Nanobody mutations against a bacterial DUF503 domain-containing protein

Target, DUF503 domain-containing protein: MIIGLLTLDIFIPEAGSLKSKRFVIRSLKDRLAKFNVSVAEDANNLWQRTTISIVCVTNDTSHLYSTFEKIKNLVLSEASIEVLKMDIELL

Starting nanobody, numbered sequentially like the target: QVQLVESGGGLVQAGGSLRLSCAASGFTGRINTMWWYRQAPGKEREWVAAISVRNGAAWYADSVKGRFTISRDNAKNTVYLQMNSLKPEDTAVYYCNVDGNLRGRPVRQYWGQGTQVTVSA

All structures and effects on binding here are computational predictions, not measurements.

Candidate 1. The first template, or best design so far, is the starting nanobody. The mutation is D to N at CDR3 position 99, where D99 lies against target K72 and M86 and forms a salt bridge with K72. The variant shows reduced predicted binding and has no reliable placement on the target. Losing the charge pair may be the cause.

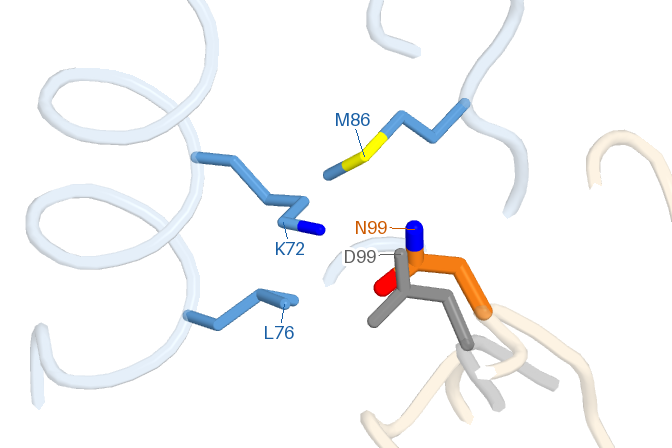
D to N at position 99 beside target K72, L76 and M86, with the old side chain gray, the new one orange and target residues blue. Dashes in these pictures mark polar contacts in a single prediction; only those that persist from model to model count as bonds in the text.

Candidate 2. N to V at CDR1 position 32 comes with W to Y at CDR2 position 59. N32 rests on target M86, and W59 on target Y65. Once these are introduced, the modelled interaction weakens sharply. No convincing complex emerges. The smaller ring may cover Y65 less well, but either mutation could be responsible.

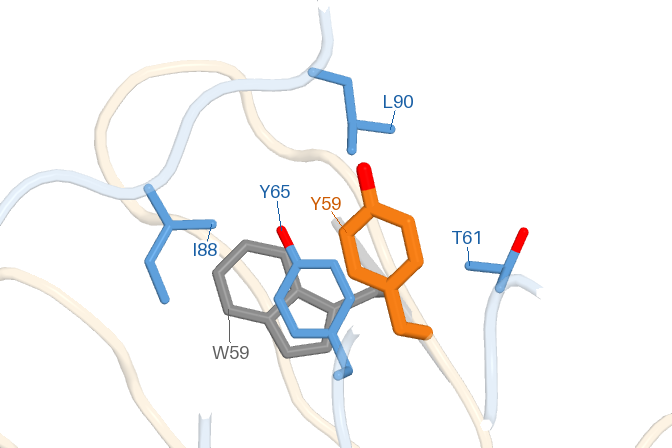
W to Y at position 59, with target T61, Y65, I88 and L90.

Candidate 3. S to T at CDR2 position 52 joins D to N at position 99. S52 grazes target I88, and D99 pairs with target K72. Placed in the template, these leave predicted binding about where it was. T52 still only brushes I88, and N99 sits against K72 and M86. The salt bridge thus seems dispensable here, though the contacts do not explain the difference from candidate 1.

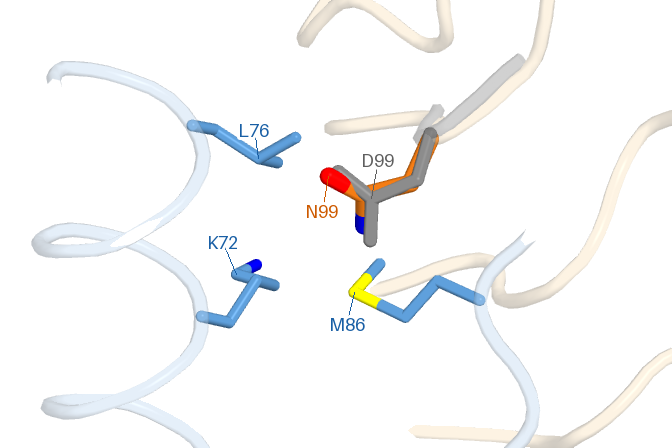
D to N at position 99, with target K72, L76 and M86.

Candidate 4. The mutations are N to K at position 32, which contacts target M86, and N to K at CDR2 position 55, at the fringe of target E89. Predicted affinity goes down steeply, and the binding mode is unresolved. A lysine at 32 might be repelled by target K85, but it is not tested alone.

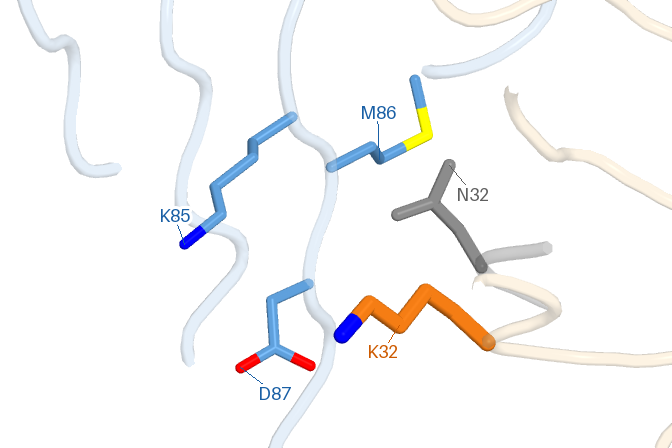
N to K at position 32, with target K85, M86 and D87.

Candidate 5. N to Y at position 32 replaces the small amide lying on target M86. The variant shows improved predicted binding and becomes the template. Y32 covers target K85 and M86 and hydrogen-bonds to the backbone of L84. Binder R30 loses both its salt bridge with target D87 and its like-charge approach to K85. The ring probably helps by spreading over more of this target strand.

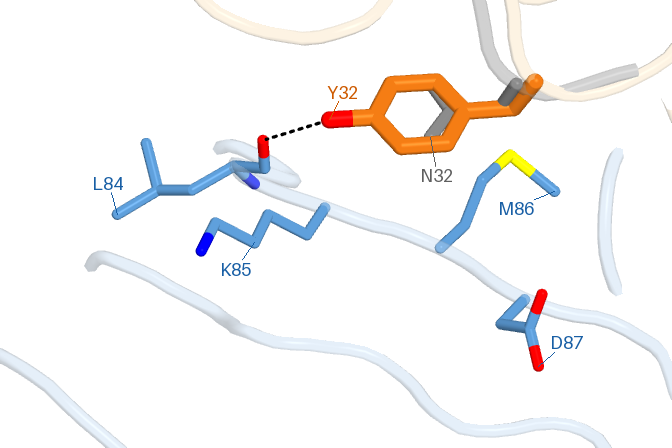
N to Y at position 32, with target L84, K85, M86 and D87.

Candidate 6. CDR3 takes D to F at position 99 and V to Q at position 107. D99 pairs with target K72, while V107 nestles among target L76, V83, L84 and M86 and makes a main-chain hydrogen bond with V83. With both introduced, the modelled interaction becomes much weaker, with no dependable pose. Glutamine may suit that greasy patch poorly, or phenylalanine may crowd K72.

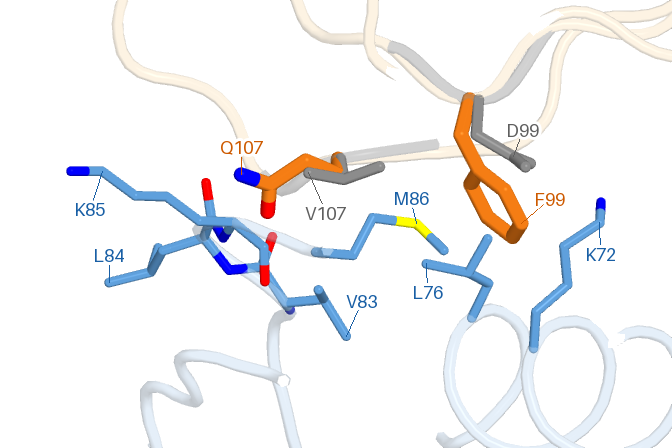
V to Q at position 107 and D to F at position 99, laid onto the template's pose with target K72, L76, V83 and M86.

Candidate 7. A to N at CDR2 position 57, which has no lasting target contact, accompanies D to N at position 99, the partner of target K72. The pair shifts predicted binding favorably and is carried forward. N57 makes no consistent contact either. N99 stays against K72, giving up the salt bridge and M86, while binder Y37 gains a hydrogen bond to K72. That rearrangement may help, but neither mutation can be credited alone.

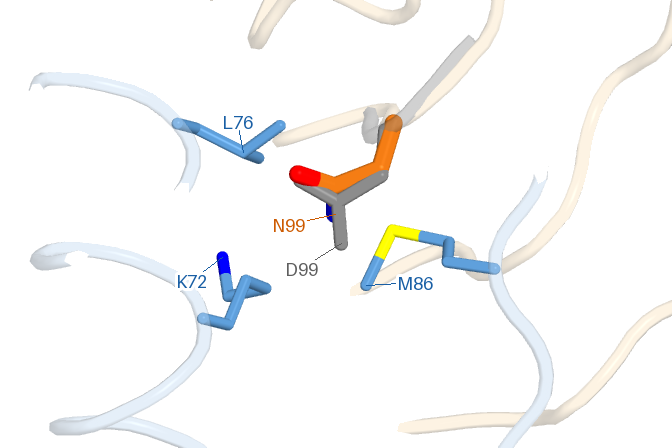
D to N at position 99, with target K72, L76 and M86.

Candidate 8. The mutation is N to E at position 99, which leans on target K72. Predicted affinity falls a long way, and the nanobody finds no clear placement. Since the shorter aspartate fit earlier templates, glutamate's length is a likelier problem than its charge alone.

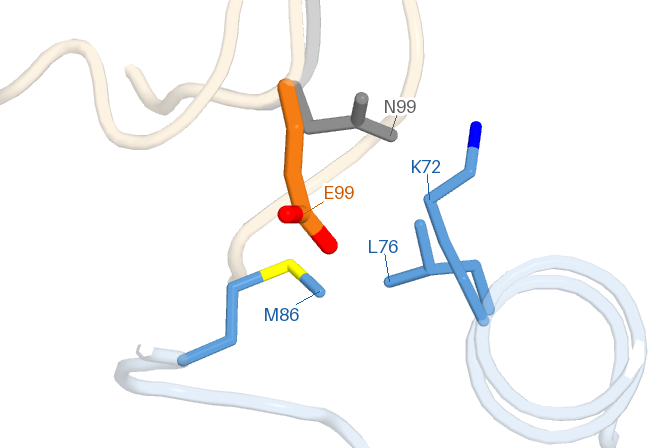
N to E at position 99, laid onto the template's pose with target K72, L76 and M86.

Candidate 9. W to K at CDR1 position 35 is combined with N to R at position 55. W35 lies over target E69 and K72, and N55 hydrogen-bonds to the backbone of target I88. The variant shows greatly reduced predicted binding and docks differently. K35 now touches target L76 and bonds to its backbone, while R55 meets target L84 and approaches the like-charged R49. Losing the tryptophan's broad face may unseat the original pose, though R55 could contribute.

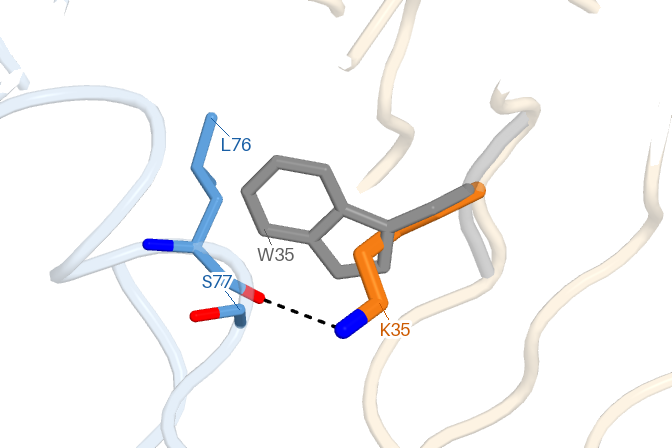
W to K at position 35, with the template laid onto the candidate's pose near target L76 and S77.

Candidate 10. Y to G at position 32 removes the ring that covers target K85 and M86 and bonds to the L84 backbone. Once glycine is introduced, the modelled interaction weakens greatly and the pose becomes uncertain. Lost packing and a floppier loop are plausible causes.

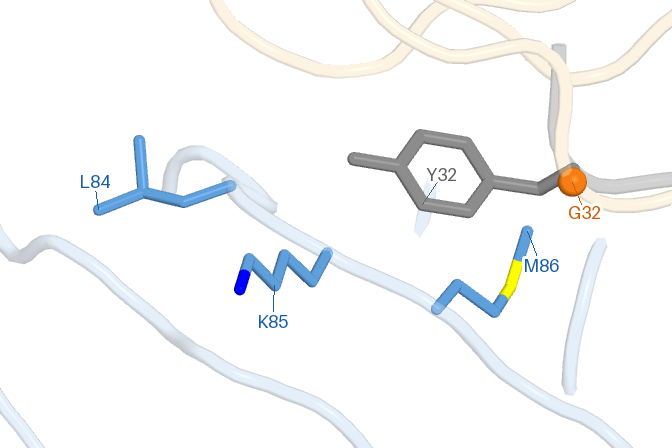
Y to G at position 32, with target L84, K85 and M86.

Candidate 11. W to F at position 35 comes with N to D at position 99. Both original residues contact target K72, and W35 also covers E69. Together they shift predicted binding very unfavorably, leaving no trustworthy complex. D99 worked in earlier templates, so suspicion falls on the smaller ring, although it is not isolated.

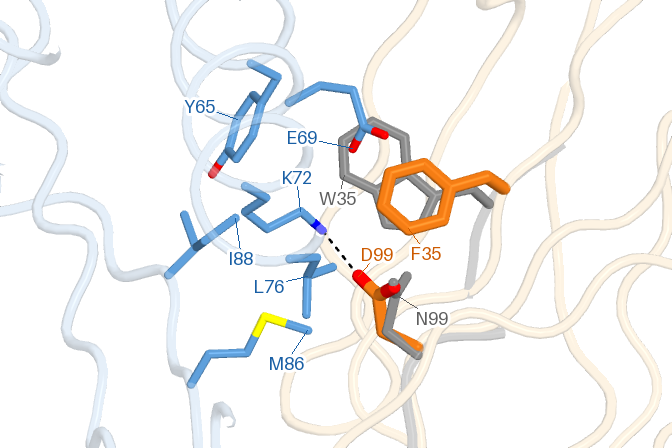
W to F at position 35 and N to D at position 99, with target Y65, E69, K72 and M86.

Candidate 12. The CDR3 mutations are N to D at position 97 and N to L at position 99. N97 hydrogen-bonds to target K72, and N99 rests against it. Predicted affinity drops heavily, with no settled pose. An acid next to a lysine looks attractive, but burying one near target E69 could be costly.

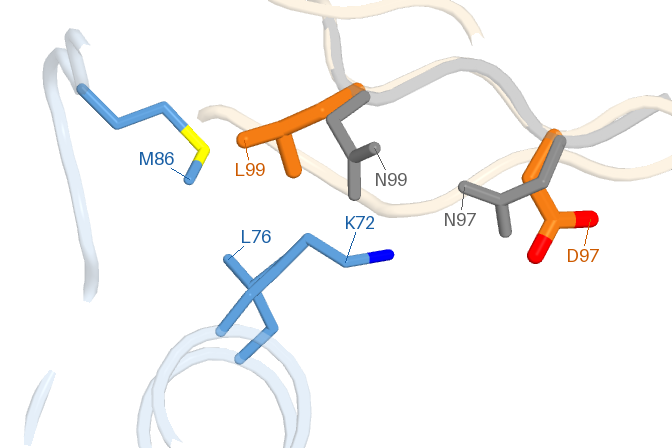
N to D at position 97 and N to L at position 99, laid onto the template's pose with target K72, L76 and M86.

Candidate 13. N to L at position 99, beside target K72, is now made alone. The variant shows essentially unchanged predicted binding, and the template stays. L99 contacts K72 and M86, and binder Y32 reaches target D87. However, N97 loses its bond to K72, V107 leaves target L76, and binder R30 again nears target K85. These changes may cancel out. Leucine's tolerance here implicates D97, alone or in combination, in candidate 12.

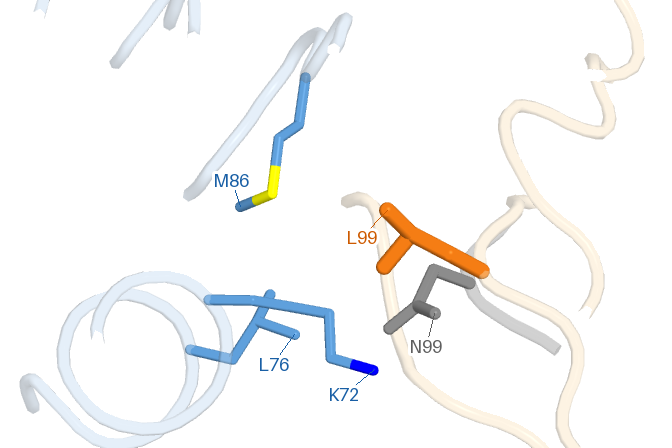
N to L at position 99, with target K72, L76 and M86.

Candidate 14. S to I at position 52 is paired with P to K at CDR3 position 106. S52 skims target D87 and I88, and P106 sits against target E82. Once both are introduced, the modelled interaction strengthens, giving a new template. I52 packs against I88, and K106 lies on E82 without a salt bridge. Binder W59 and N99 gain target F68 and L76 respectively, while Y32 loses its bond to L84 and binder W47 leaves target S66. Better hydrophobic packing is a likely benefit, but the two mutations are not separated.

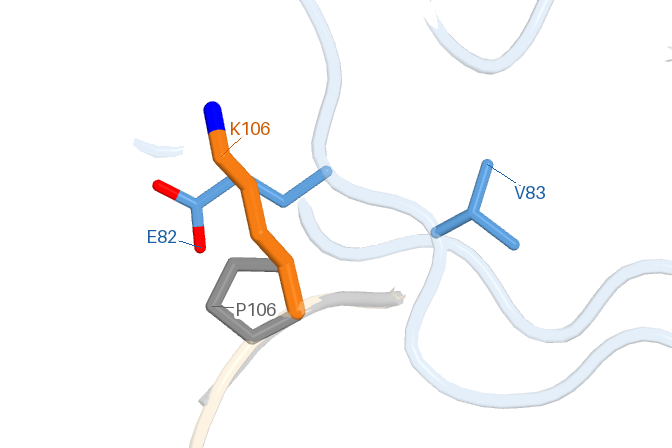
P to K at position 106, with target E82 and V83.

Candidate 15. Y to E at position 32 exchanges the ring on target K85 and M86 for an acid. In the template, it shifts predicted binding strongly for the worse. E32 hardly reaches either residue, and N99 comes off target K72. New contacts from binder R54, N55 and V107 to target D87, I88 and K85 do not compensate. The site appears to reward coverage more than a charge opposite to K85.

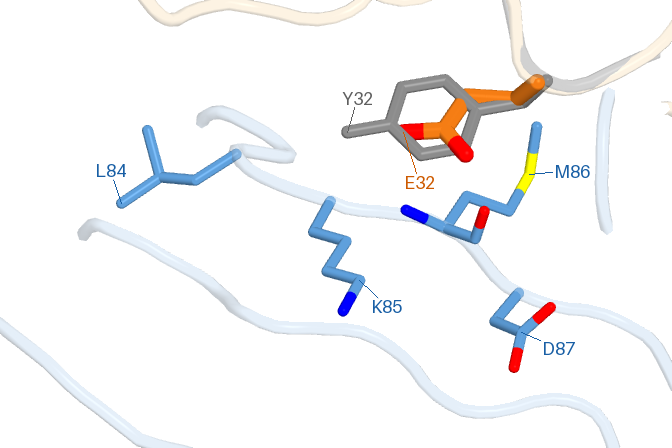
Y to E at position 32, with target L84, K85, M86 and D87.

Candidate 16. CDR2 takes R to I at position 54 and N to Y at position 57. R54 lightly touches target D87 and E89, and N57 grazes target L90. Predicted affinity goes down markedly, and no pose is well supported. Such faint contacts explain little, though R54 may offer longer-range attraction to the two acids.

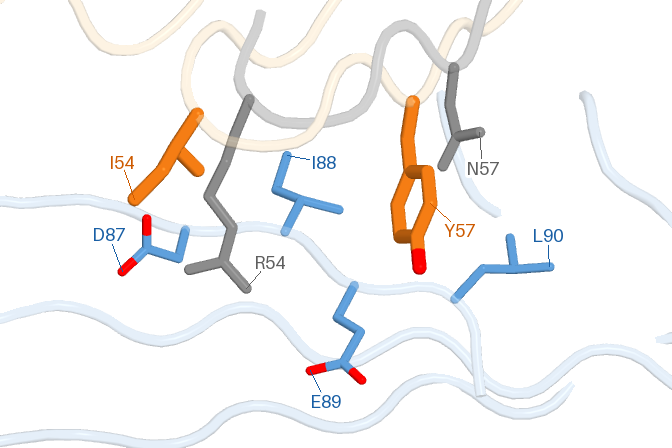
R to I at position 54 and N to Y at position 57, with target D87, I88, E89 and L90.

The best design is candidate 14, which carries Y32, I52, N57, N99 and K106. It has a confidently modelled interface and far better predicted binding than the start.

Final nanobody: QVQLVESGGGLVQAGGSLRLSCAASGFTGRIYTMWWYRQAPGKEREWVAAIIVRNGNAWYADSVKGRFTISRDNAKNTVYLQMNSLKPEDTAVYYCNVNGNLRGRKVRQYWGQGTQVTVSA

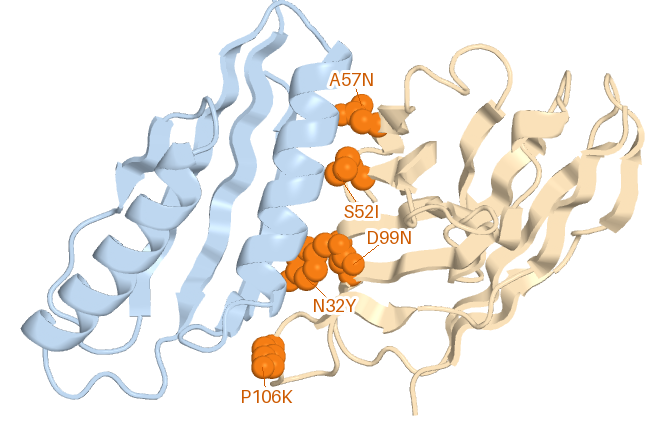
The final complex, with the target pale blue, the nanobody pale orange and side chains that differ from the start as orange spheres.

The predictions favor a binder that spans the target's helix from S62 to L76 and its strand from E82 to L90. On the helix, they favor broad aromatics: binder W35, W47 and W59 together cover target Y65, F68, E69 and K72. Target K72 is best served by neutral hydrogen-bonding partners, here Y37, N97, N99 and Q109. Position 99 depends on context, accepting asparagine, aspartate or leucine in different templates.

On the strand, they favor a ring at binder position 32 over target K85 and M86, the clearest single gain. Compact hydrophobic side chains fit at 107, against target L76, V83 and L84, and at 52, against target I88. V107 also pairs with the V83 backbone.

The predictions disfavor glycine or glutamate at 32 and glutamate at 99. Replacing W35, R54, W59, N97 or V107 also looks risky, though each is changed only alongside another mutation. Adding a charge simply because an opposite one is nearby brings no clear predicted benefit on this target.